# Refining a minibinder against a PIN family toxin

The starting design is a 67-residue minibinder that lays two helices against a putative PIN family toxin from a toxin-antitoxin system of Candidatus Uhrbacteria.

Target: MITAVIDTNVLIDATADLSGYAHQVIALVVEGNVKAVASRRIEDEYRALIAKAADKRARQELDEFFDMVARVRTHERAEARSKDREDQKFLDCASTAGADFIITNDHHLLDLGASGTTKIITPEEFISLSHAAQDPEGKSAWASWVKEIFGK

Starting design: MASRRRRRRERRERRRKRERLMKELEERFKEALKLYKEGKLSDEEFEKLQREMNFEVQLIMYLMAMD

Predicted starting complex, target first:
């Protein structure tokens, strides 16, 4: 399963715009299509955001997301370093968990492009891959992949 | 800044991870196909699973293209 670290700013954006790409990312996690991981420091930020949510619907959505998050114990530091010290927890968590993605809108993280085996990506770019799977070219690629797996 | 040896090791590690992800996906698809043939998944459920797995393939291919 694809594993991602979700920057707290994505949760903020998701509650502010229910039609946005950030909200679609959160929906994928709630549906179980993407595995979200977080360290204790990241979970503490999520809890603080949930506690501040004035809108009952936003709080409920954030609670559903939080219930899906898998805790990791940070024991490895990423070699990549963000210019924003508050971002380092996302890099270290991703390194520890071996996450495939960090999903963020933060320019300091995005400027890194990657950290070890982890790709740093926007919600829009991440969701574009879901849309690509639905168009005719994506369906044709899927059929080709199935054919290769079965060798026939 | 990564050294030449570190970058080579990281590239190999990424490839192994992506190969593992692809293999796990193949196993999940084979199981889903078995359930569908046994009548334990509806046409709609199986189509949904295929769309979700195709999204996962797109993500894995995106990660592979980074190298």
């Amino acid at each position: 399963m694809i594993t991602a670290v979700i920057d707290t700013n994505v949760l903020i954006d998701a509650t502010a715009d229910l039609s946005g790409y950030a909200h679609q990312v959160i929906a994928l996690v709630v549906e179980g299509n993407v595995k979200a991981v977080a360290s204790r420091r990241i979970e503490d930020e999520y809890r603080a955001l949930i506690a501040k949510a004035a809108d009952k619907r936003a709080r409920q959505e954030l609670d559903e997301f939080f219930d899906m998050v898998a805790r990791v114990r940070t024991h490895e530091r990423a070699e990549a370093r963000s210019k924003d010290r508050e971002d380092q927890k996302f890099l270290d968590c991703a390194s520890t968990a071996g996450a495939d993605f960090i999903i963020t809108n933060d320019h300091h993280l995005l400027d890194l492009g990657a950290s070890g085996t982890t790709k740093i990506i926007t919600p829009e770019e991440f969701i574009s891959l879901s849309h690509a799977a639905q168009d005719p070219e994506g369906k044709s690629a899927w059929a080709s992949w199935v054919k290769e797996i079965f060798g026939k | 800044m990564a050294s030449r040896r570190r970058r080579r090791r990281e590239r190999r590690e990424r490839r192994r991870k992506r190969e593992r992800l692809m293999k796990e996906l193949e196993e999940r698809f084979k199981e889903a196909l078995k359930l569908y043939k046994e009548g334990k998944l509806s046409d709609e459920e199986f189509e949904k699973l295929q769309r979700e797995m195709n999204f996962e393939v797109q993500l894995i291919m995106y990660l592979m293209a980074m190298d």

Helix 1 runs from a polar patch around target E79, D100 and T117 to a hydrophobic stretch bearing W142, W145 and F150. Helix 2 also meets W142 and covers target I2, F101, F126 and L129. All structures and binding changes here are computed by a model, not measured.

## Around target W142 and D100

The first candidate is N54M. Binder N54 lies against target A133 and W142 and hydrogen-bonds to the backbone of A133 and G138. The modelled interface improves. Methionine gives up those bonds and rests against target K139 and W142, suggesting that flexible nonpolar contact is worth more here. This becomes the parent sequence, on which further replacements are made.

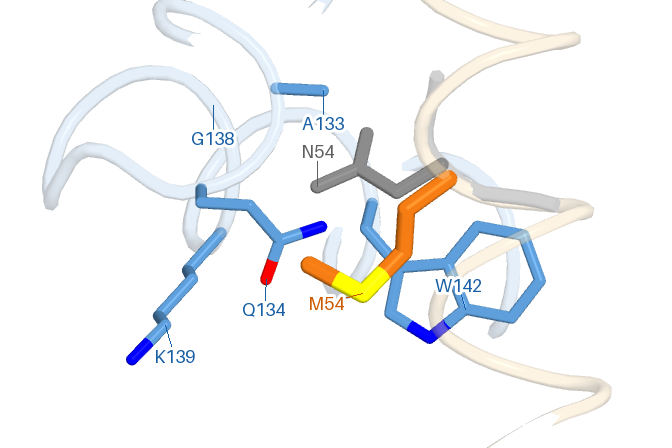
N54M near target A133, K139 and W142, with the old side chain gray, the new one orange and target residues blue. Dashes in these pictures mark polar contacts in a single prediction; the text goes by what most predictions agree on, which may be fewer bonds.

Next, L21K is paired with R51N. Binder L21 only grazes target M1, I2 and D100, while R51 leans on Q134. The pair is predicted to impair binding severely. K21 forms a salt bridge with target D100, but N51 finds no lasting partner and binder F55 loses target L28 and L129. Those losses may outweigh the bridge.

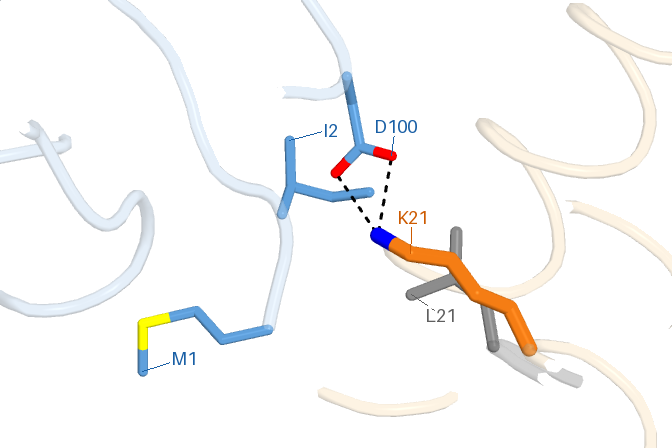
L21K beside target M1, I2 and D100.

Another candidate combines L21K with E52Q, replacing a glutamate that just brushes target N33. The modelled interface improves, and both replacements join the parent sequence. K21 bridges to target D100 and bonds to the M1 backbone, while Q52 stays peripheral. Charge pairing plausibly helps, and suspicion for the previous result falls on R51N, though none of these replacements is tested alone.

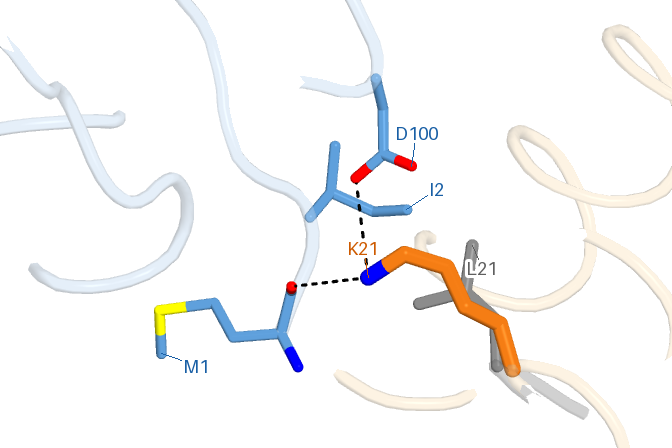
L21K with target M1, I2 and D100.

## The hydrophobic surfaces

M54Y and F55M change neighbours: binder M54 touches target K139 and W142, and F55 sits among L28, F126, L129 and S130. The modelled interface deteriorates sharply. Y54 trades K139 for A133, and M55 loses F126 and L129. Methionine may fill this hollow less well than a ring, but the tyrosine could share the blame.

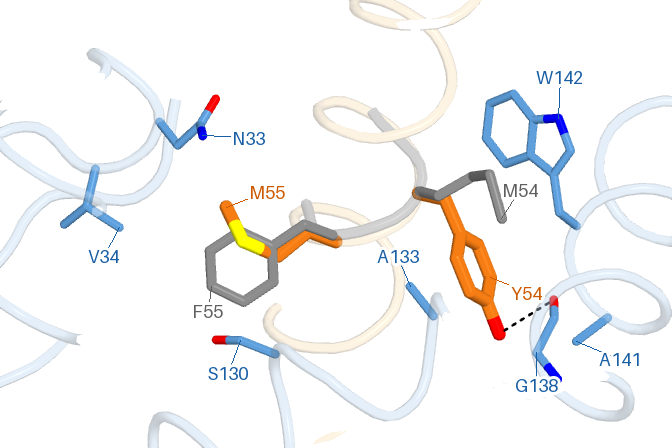
M54Y and F55M among target N33, S130, A133 and W142.

E26F replaces a glutamate lying against target I149. It is predicted to impair binding. The ring keeps I149 and adds target W145, so the contacts do not explain the decline.

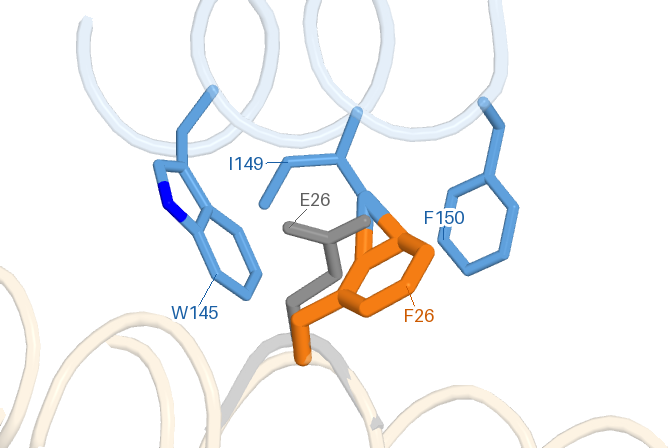
E26F near target W145, I149 and F150.

## Target E79, T117 and F101

Binder E10 sits close to the like charge of target E79, and E13 skims T117. With E10Q and E13A, the modelled interface is essentially unchanged, so the parent sequence stays. Q10 hydrogen-bonds to E79 and A13 remains marginal. The repulsion at this edge apparently costs little.

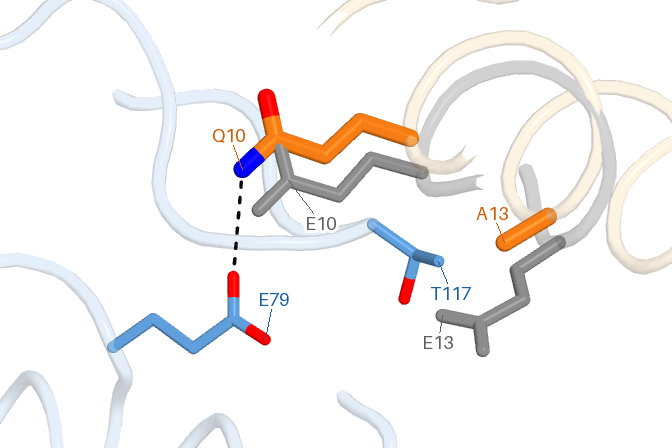
E10Q and E13A beside target E79 and T117.

E10R changes the same glutamate, together with L63N, whose leucine contacts target F101 and K119. The combination is predicted to impair binding greatly. The binder can no longer be placed reliably, so its new contacts are unknown. Losing nonpolar cover over F101 is one possible cause.

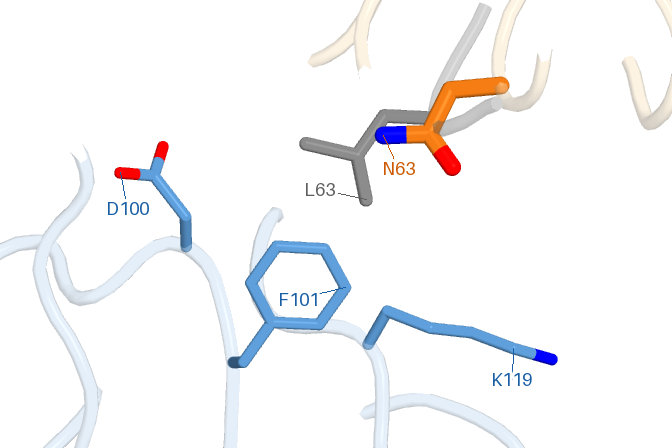
L63N, overlaid on the parent's pose, near target D100, F101 and K119.

## Beside target A133

Q58T shortens a binder side chain that touches target L129, A132 and A133. The modelled interface deteriorates markedly. Threonine retains only A133, and binder F55 loses target L28 and L129. The short, branched residue may leave a gap that unsettles neighbouring packing.

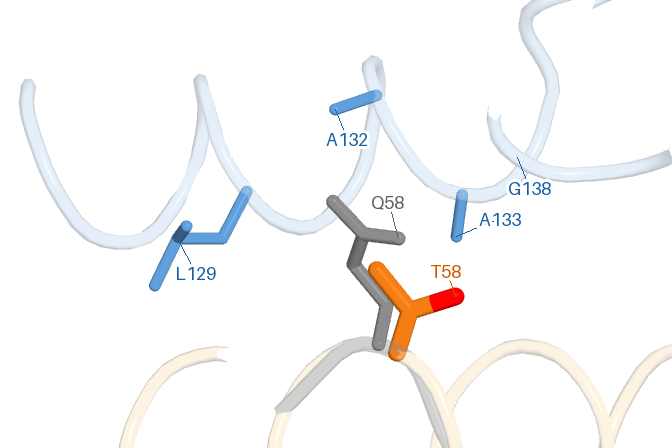
Q58T beside target L129, A132 and A133.

Q58D replaces that glutamine alongside E13Y, at the fringe of target T117. Predicted binding is again strongly impaired. Y13 settles against T117, while D58 bonds to the target A133 backbone but misses L129. Binder K17 also loses its salt bridge to target D100. Both shorter residues at position 58 forfeit L129, which may matter, although E13Y confounds the comparison.

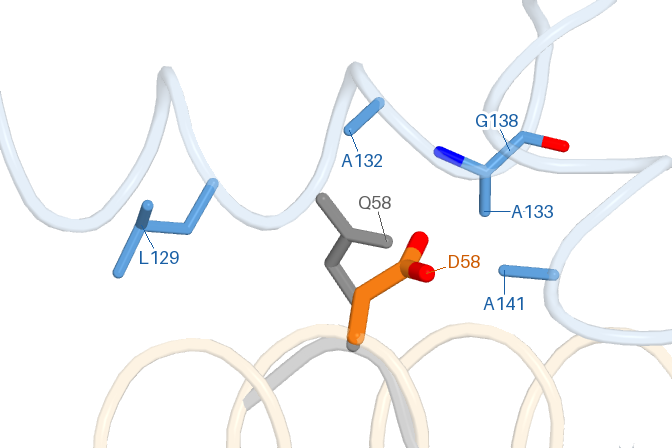
Q58D near target L129, A132, A133 and G138.

## From target D100 to W145

K17T and R18Q come next. Binder K17 pairs with target D100 and hydrogen-bonds to T117 and the G98 and A99 backbone, while R18 bonds to the T117 backbone. The modelled interface deteriorates. T17 hardly reaches T117, and a new bond from Q18 to D100 seems too little to replace the lysine's network.

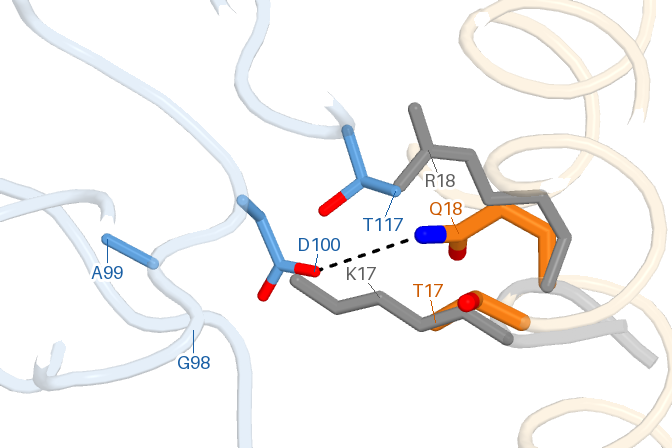
K17T and R18Q near target G98, A99, D100 and T117.

Binder Q50 lightly touches target W142, and V57 contacts both W142 and W145. Making Q50A and V57S together is predicted to impair binding substantially. A50 meets W142, but S57 has no stable contact, and binder M22 and L25 lose W145. Serine is probably too small and polar for the tryptophans.

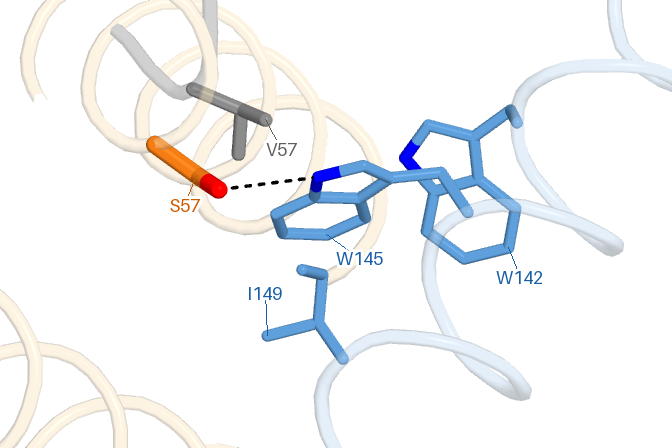
V57S near target W142, W145 and I149.

M22Y alters a contact with target W145, while F55N replaces the ring amid target L28, F126 and L129. Here the modelled interface deteriorates steeply. Y22 keeps W145. N55 bonds to the target backbone at S130, A132 and A133 but abandons the hydrophobic side chains. As with F55M, the result is consistent with a need for the ring.

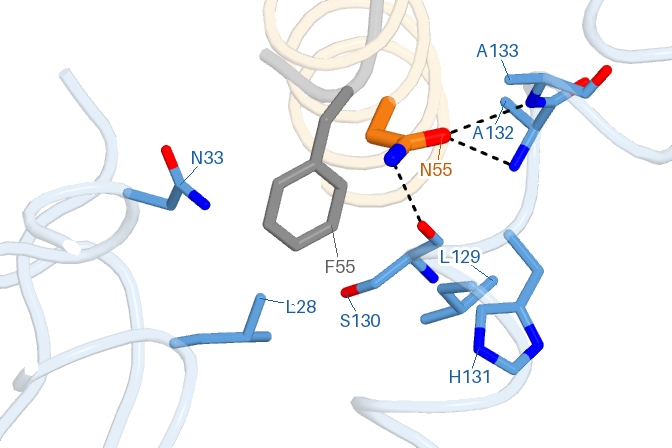
F55N among target L28, L129, S130, A132 and A133.

K17Y and L63R replace the lysine at target D100 and the leucine over F101 and K119. Binding is predicted to be badly impaired, and no dependable arrangement of the complex emerges. Tyrosine cannot form the salt bridge, and arginine would bring positive charge near target K119, so either could be responsible.

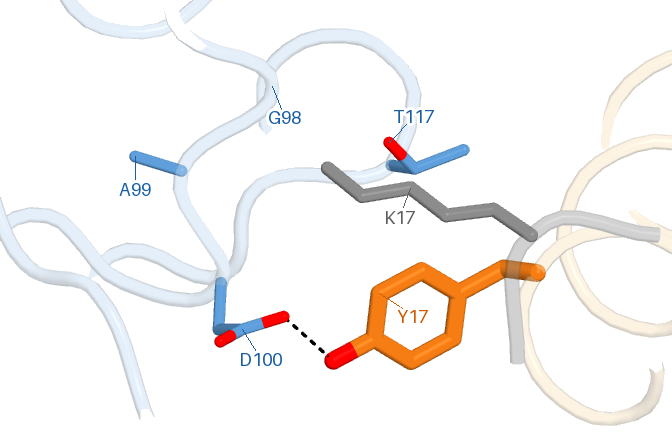
K17Y with target G98, A99, D100 and T117.

In R14E with L25Y, the original arginine bonds to the target G116 backbone and the leucine touches W145. The modelled interface deteriorates heavily. Y25 retains W145, but E14 loses the backbone bond and binder K17 loses its bridge to target D100. The charge reversal may disturb this polar network, though a shift caused by the tyrosine is also possible.

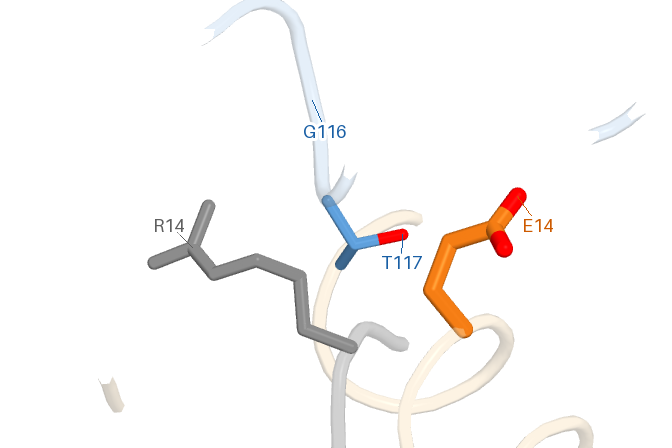
R14E beside target G116 and T117.

## Along the target's tryptophan helix

V57F is combined with Q58T. The valine contacts target W142 and W145, and the glutamine spans L129, A132 and A133. This candidate is predicted to improve binding, and both replacements enter the parent sequence. F57 keeps both tryptophans and adds target A141, T58 touches only A133, and binder Q50 gains a hydrogen bond to W142.

Because Q58T alone does so poorly on the same parent, the rescue points to V57F, probably through broader aromatic packing. Whether threonine helps make room for the ring or remains a cost is unresolved.

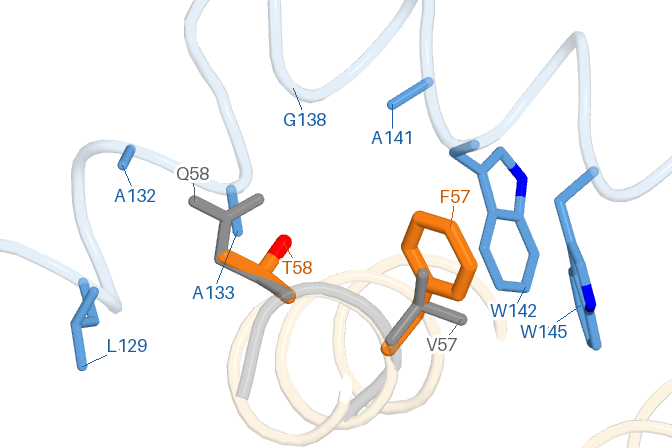
V57F and Q58T near target A133, A141, W142 and W145.

E26N replaces a glutamate that now lies along target W145 and I149. The modelled interface deteriorates. Asparagine keeps both contacts, but hydrogen bonds from binder K30 to the target I149 backbone and from Q50 to W142 disappear. Since phenylalanine also fares worse here, glutamate's charge or helix-forming tendency may be useful.

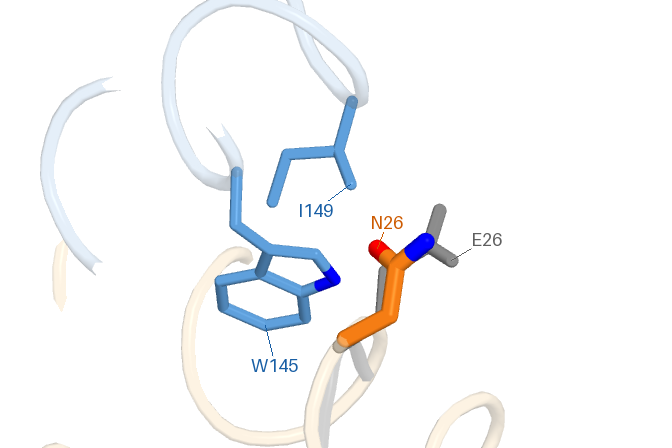
E26N beside target W145 and I149.

## The whole interface

The best design carries L21K, E52Q, N54M, V57F and Q58T. Its interface is confidently modelled, and its predicted binding is greatly improved over the start.

Final sequence: MASRRRRRRERRERRRKRERKMKELEERFKEALKLYKEGKLSDEEFEKLQRQMMFEFTLIMYLMAMD

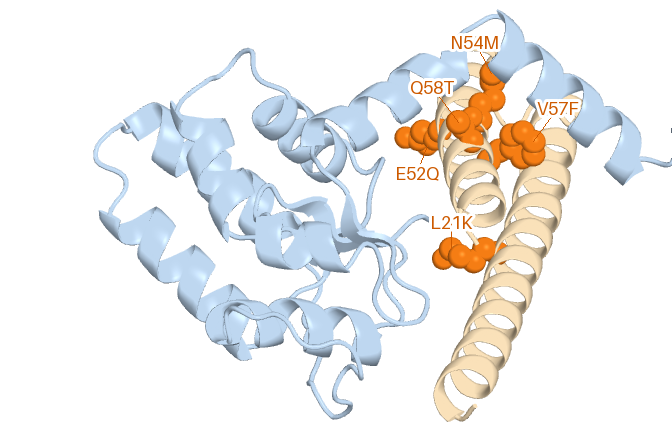
The final complex, with the target pale blue, the binder pale orange and side chains that differ from the start as orange spheres.

The predictions favor a hydrophobic face on binder helix 2: flexible methionine at 54 and phenylalanine at 57 against the target's tryptophan region, phenylalanine at 55 by target L28, F126 and L129, and leucine at 63 over F101. On helix 1 they favor long, positive side chains, with K17 and K21 at target D100 and R14 at the G116 backbone. Several of these preferences rest on paired replacements.

They disfavor polar residues at binder positions 55, 57 and 63, removing the positive charges at 14, 17 and possibly 51, and shortening 58 without the ring at 57. Glutamate remains the best residue tried at 26. On this target, new hydrogen bonds are not expected to make up for lost hydrophobic packing.